Q: The target is muconolactone Delta-isomerase from Actinomycetes.

Target sequence: MDFLVEIAVALPAGMPVAERAALLERERQRGSELRAAGTLERIWRLPGRLANVGIWTTPDAEALHAALTSLPVWPHAEITVTVLARHPLEGALDGEDRAAG

Starting binder: NERKRLIEKAMEGLDEILEALGDKLDELYVKKGTLKNKAEAAKKKGSKKAEEYEKKIEKVQKKIDELKKPYDAVVAALAELEKMA

A: All structures and binding effects discussed here are computed predictions, not measurements.

Q: In the binder's first helix, D23 forms a salt bridge with target R45. What does D23->E do?

A: It is predicted to weaken binding, and the variant has no reliable placement on the target. The charge is unchanged, so side-chain length may matter here.

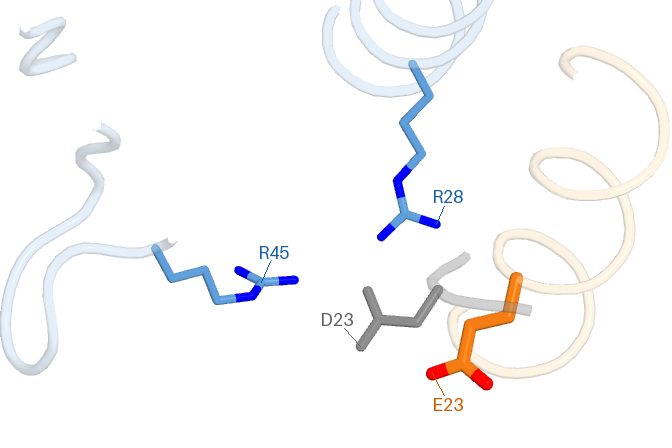
D23->E is shown near target R28 and R45, with the old side chain gray, the new one orange and target residues blue. These views use one predicted model apiece and draw its polar contacts as dashes; the text counts only contacts that most of the models share.

Q: Binder E82, in the second helix, packs against target P16 and V17 and hydrogen-bonds to the V17 backbone. What about E82->R?

A: Predicted affinity decreases sharply, and the pose becomes uncertain. Glutamate can accept a hydrogen bond from a backbone NH, which arginine probably cannot replace.

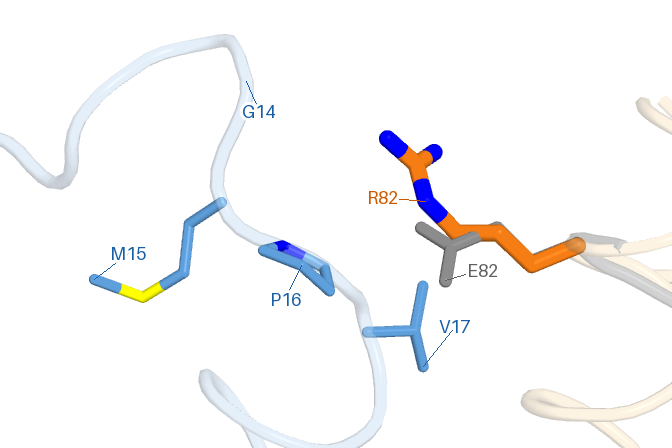
E82->R is overlaid on the earlier pose beside target G14, M15, P16 and V17.

Q: Binder Y29 hydrogen-bonds to target E25 and Q29 and rests against the latter. And Y29->Q?

A: The score is essentially unchanged, so tyrosine stays. The glutamine only grazes target S32, suggesting that the tyrosine's contacts are individually dispensable.

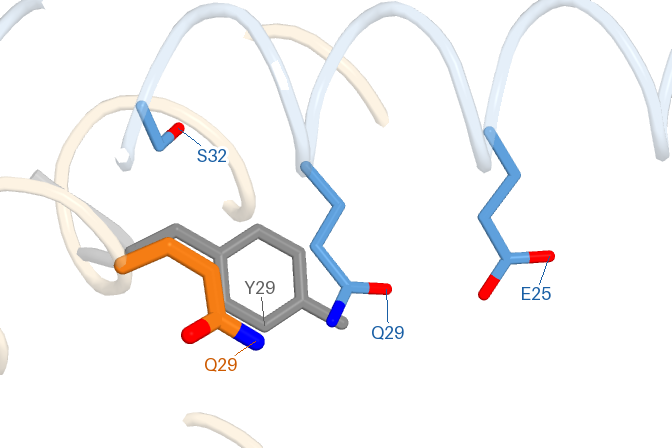
Y29->Q is shown with target E25, Q29 and S32.

Q: D23->W + E82->L replaces the acids that meet target R45 and the P16–V17 segment. How does it fare?

A: It is far inferior by the score, with no dependable pose. Neither hydrophobic side chain can make the original polar contact, but their effects cannot be separated.

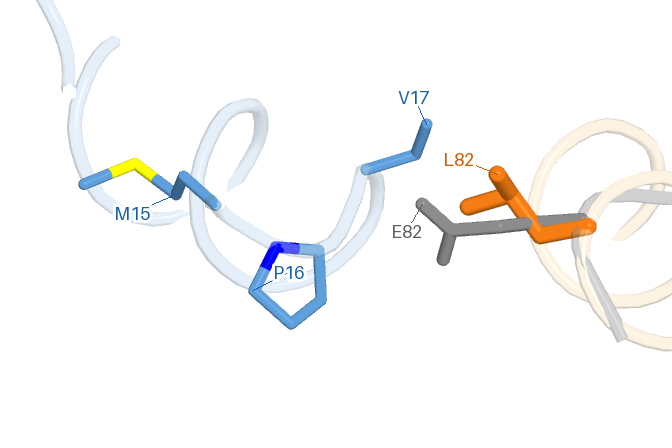
E82->L is overlaid on the earlier pose near target M15, P16 and V17.

Q: Binder N37 hydrogen-bonds to the backbone of target A36, and binder V75 packs against target A21. What follows from N37->Q + V75->K?

A: The pair is predicted to weaken binding greatly, leaving the placement unclear. A longer amide might overshoot the backbone, or lysine might suit the nonpolar patch poorly.

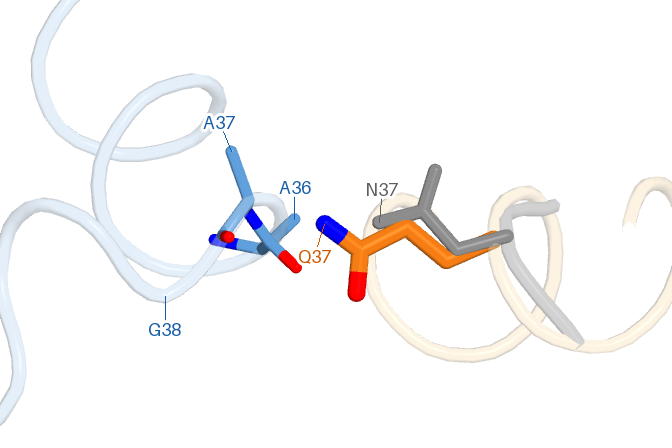
N37->Q is overlaid on the earlier pose by target A36, A37 and G38.

Q: Binder Y71 hydrogen-bonds to target R28. What if Y29->Q + Y71->A removes both it and the tyrosine facing target E25 and Q29?

A: Predicted affinity decreases steeply, and no pose is trustworthy. Since Y29->Q alone is neutral, the likely cause is alanine at 71, alone or in combination with it.

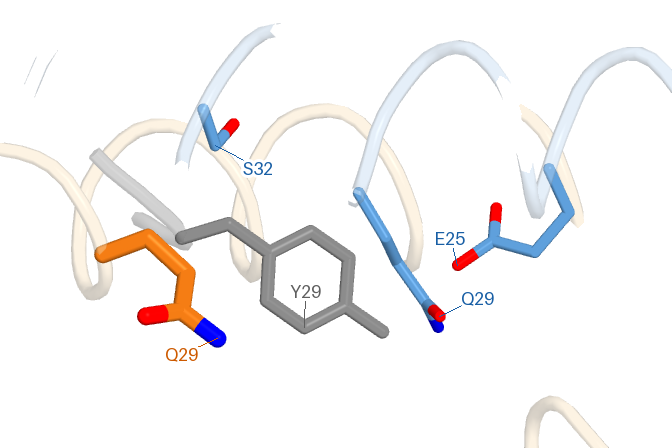
Y29->Q, from the double variant, appears with target E25, Q29 and S32.

Q: Binder G22, in the first helix, just brushes target R28. What happens with G22->K?

A: This variant is much inferior by the score and has no well-defined position. Lysine may crowd a tight spot while bringing positive charge close to the arginine.

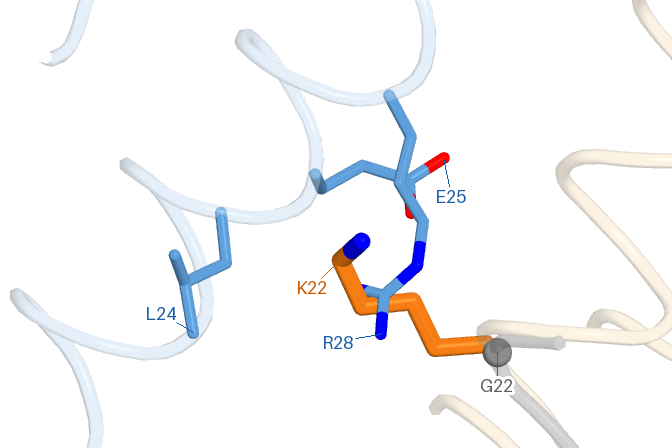
G22->K is overlaid on the earlier pose near target L24, E25 and R28.

Q: How does Y29->V do in place of the ring contacting target E25 and Q29?

A: It is predicted to weaken binding, with an uncertain pose. Unlike the tolerated glutamine, valine is short, branched near the backbone and less favorable in a helix, any of which could matter.

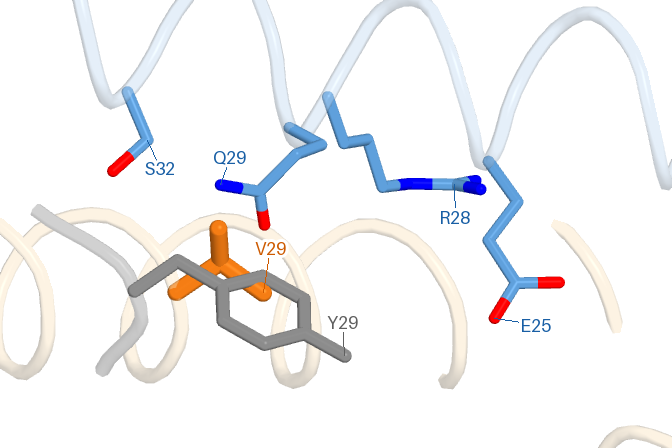
Y29->V is shown with target E25, R28, Q29 and S32.

Q: And N37->W, where the binder hydrogen-bonds to the target's A36 backbone?

A: Predicted affinity decreases, and the placement is unreliable. The bulky ring probably cannot reproduce the small amide's hydrogen bond.

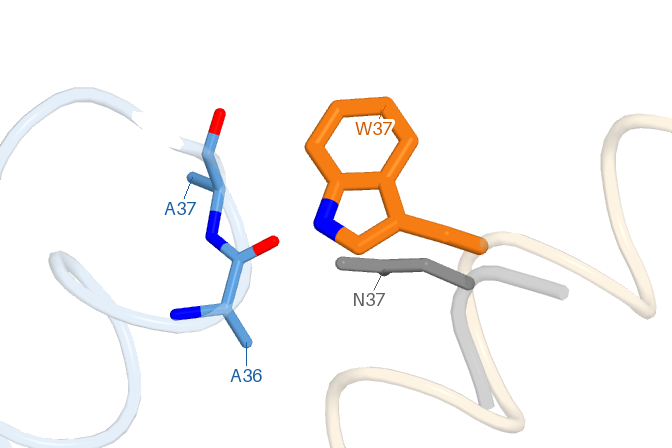
N37->W is shown beside target A36 and A37.

Q: Y29->K + Y71->Q changes the tyrosines that contact target E25, Q29 and R28. What is the result?

A: It is inferior by the score, without a convincing pose. Lysine could in principle pair with target E25, but no net benefit appears, and this variant alone cannot show which mutation is responsible.

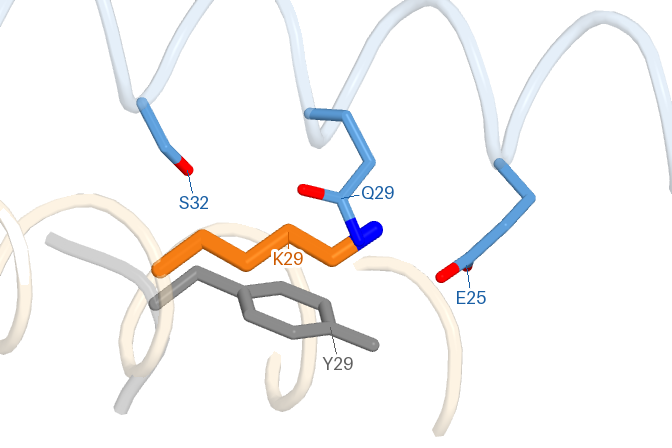
Y29->K is overlaid on the earlier pose with target E25, Q29 and S32.

Q: What about D23->E + Y29->W, at the salt bridge to target R45 and the contact with target E25 and Q29?

A: Together they are predicted to weaken binding, and the pose is again in doubt. D23->E is unfavorable by itself, so tryptophan evidently fails to rescue it, though its own effect is unknown.

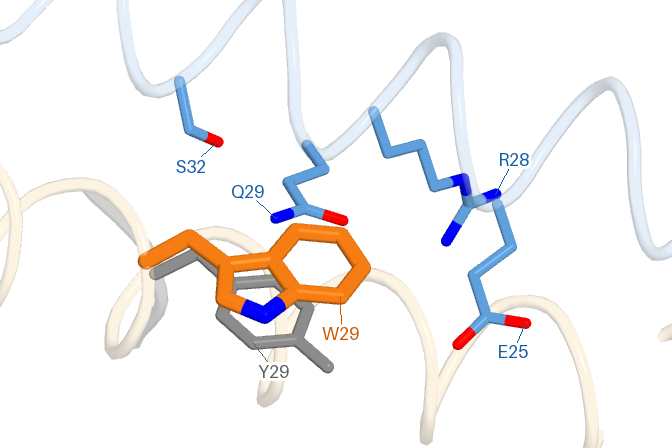
Y29->W is shown with target E25, R28, Q29 and S32.

Q: What does Y71->Q do alone, replacing the tyrosine that hydrogen-bonds to target R28?

A: Predicted affinity increases, and this becomes the working design. Binder Q71 hydrogen-bonds to target E25 instead, its amide plausibly being a good donor for that carboxylate. This also points to lysine at 29 as the liability in the earlier pairing.

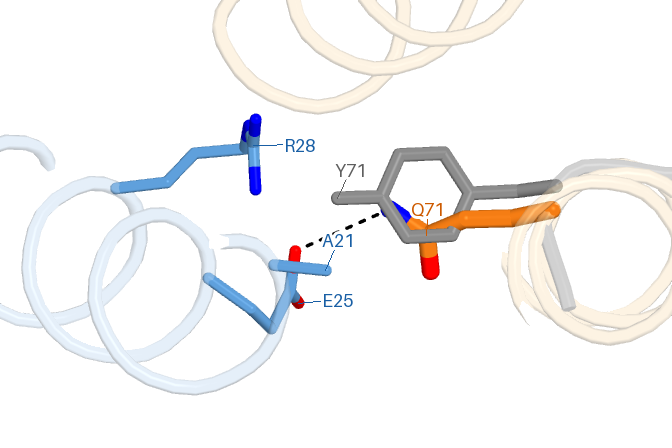
Y71->Q is shown with target A21, E25 and R28.

Q: On that design, D23->E + V75->M lengthens the residues meeting target R45 and A21. How does it compare?

A: It is far inferior by the score, with no credible placement. The drop is larger than for D23->E on the starting design, hinting that methionine is too long here, although it is never tried alone.

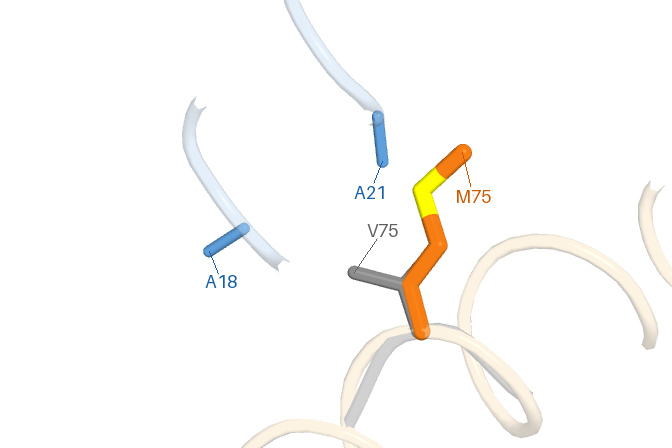
V75->M is overlaid on the earlier pose near target A18 and A21.

Q: Binder D15, in the first helix, forms a salt bridge with target R20. What about D15->N?

A: The mutation is predicted to weaken binding. Binder N15 keeps no consistent contact with the target, although binder V75 gains packing against target A18. Asparagine has nearly the same shape as aspartate, so the lost charge is the likely cause.

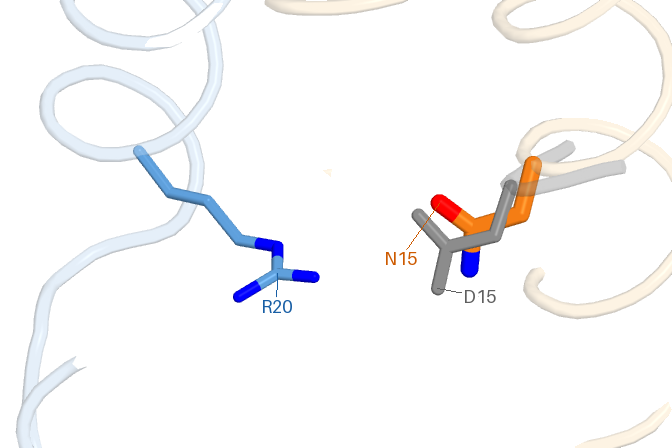
D15->N is shown with target R20.

Q: Binder D26 both packs against target R28 and forms a salt bridge with it. What does D26->E do?

A: Predicted affinity increases greatly, and the mutation joins Y71->Q in the working design. Binder E26 still packs against target R28, but the salt bridge is absent, so the contacts do not explain the gain. Glutamate's greater preference for helices may contribute.

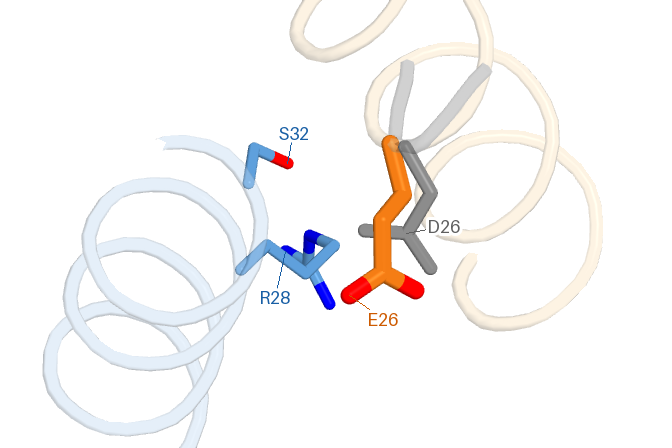
D26->E is shown with target R28 and S32.

Q: Binder G33 lightly touches target A36, while binder E80 has no lasting target contact. How does G33->Y + E80->K fare?

A: It is superior by the score, and both mutations enter the working design. Binder Y33 packs against target Q29, S32 and E33, binder V75 picks up target A18, and binder K80 makes no stable contact. The ring plausibly fills space that glycine leaves open, but the charge reversal at 80 could also matter.

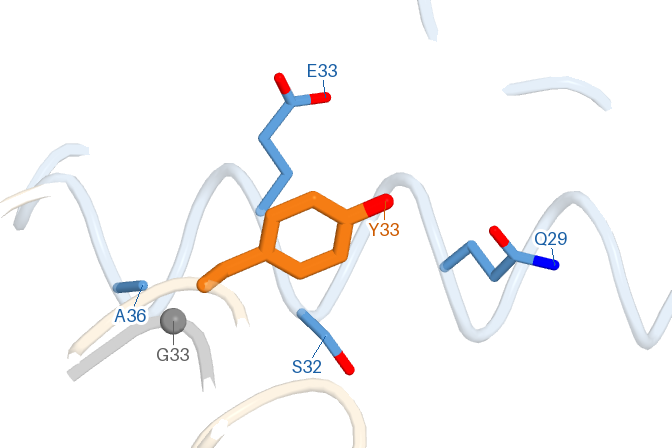
G33->Y is shown with target Q29, S32, E33 and A36.

Q: Binder Q71 hydrogen-bonds to target E25. What happens with Q71->W?

A: Predicted affinity holds about level, so glutamine stays. Binder W71 packs against target A21 and E25. Target R28 gains salt bridges with binder E19 and D23 and a hydrogen bond to the binder's G22 backbone. Meanwhile, binder Y29 loses its packing on target R28, and binder Y33 its packing on target Q29. The gains and losses appear to cancel.

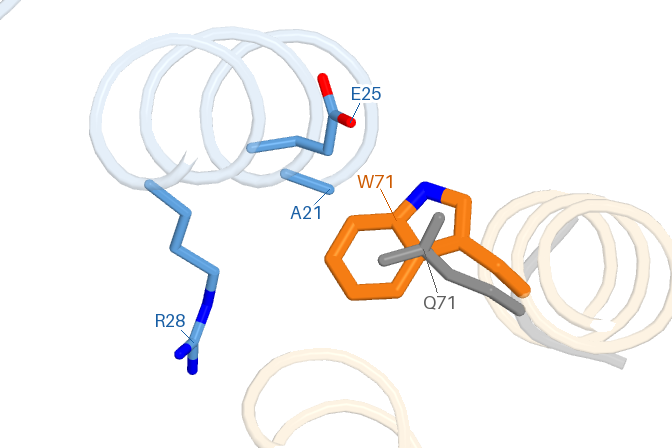
Q71->W is shown with target A21, E25 and R28.

Q: Which design is best overall?

A: The one carrying D26->E + G33->Y + Y71->Q + E80->K. It is far superior to the start by the score, and its interface is predicted with confidence.

Final binder: NERKRLIEKAMEGLDEILEALGDKLEELYVKKYTLKNKAEAAKKKGSKKAEEYEKKIEKVQKKIDELKKPQDAVVAALAKLEKMA

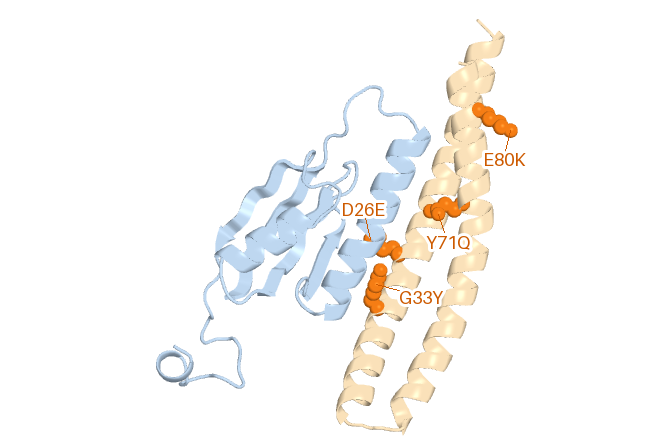
The final complex has the target in pale blue, the binder in pale orange and the side chains that differ from the start as orange spheres.

Q: What does this target want from a binder?

A: The predictions favor two helices that lay polar and aromatic side chains along the target's E25–E33 stretch and nonpolar ones against its V17–A21 patch.

On the binder's first helix, they favor aspartate at 23 for target R45, and glutamate at 26, which packs on target R28 while its backbone hydrogen-bonds to target S32. Binder Y29 contacts target E25, R28 and Q29, though glutamine is tolerated there in the starting design. Binder V30 covers target S32 and R35, and binder Y33, introduced alongside K80, covers target Q29, S32 and E33. Binder D15 and N37 are preferred to their single replacements, although neither shows a steady contact in the final model.

On the second helix, binder K68 and Q71 supply a salt bridge and a hydrogen bond to target E25, with tryptophan a comparable option at 71. Binder V75 packs against target A18 and A21, binder L78 against target V17, and binder E82 holds the target's V17 backbone.

The predictions disfavor lysine at binder position 22, glutamate at 23, valine at 29, tryptophan at 37, arginine at 82 and loss of the charge at 15. Lysine at 29, alanine at 71 and long side chains at 75 also look unfavorable, though that evidence comes only from paired mutations.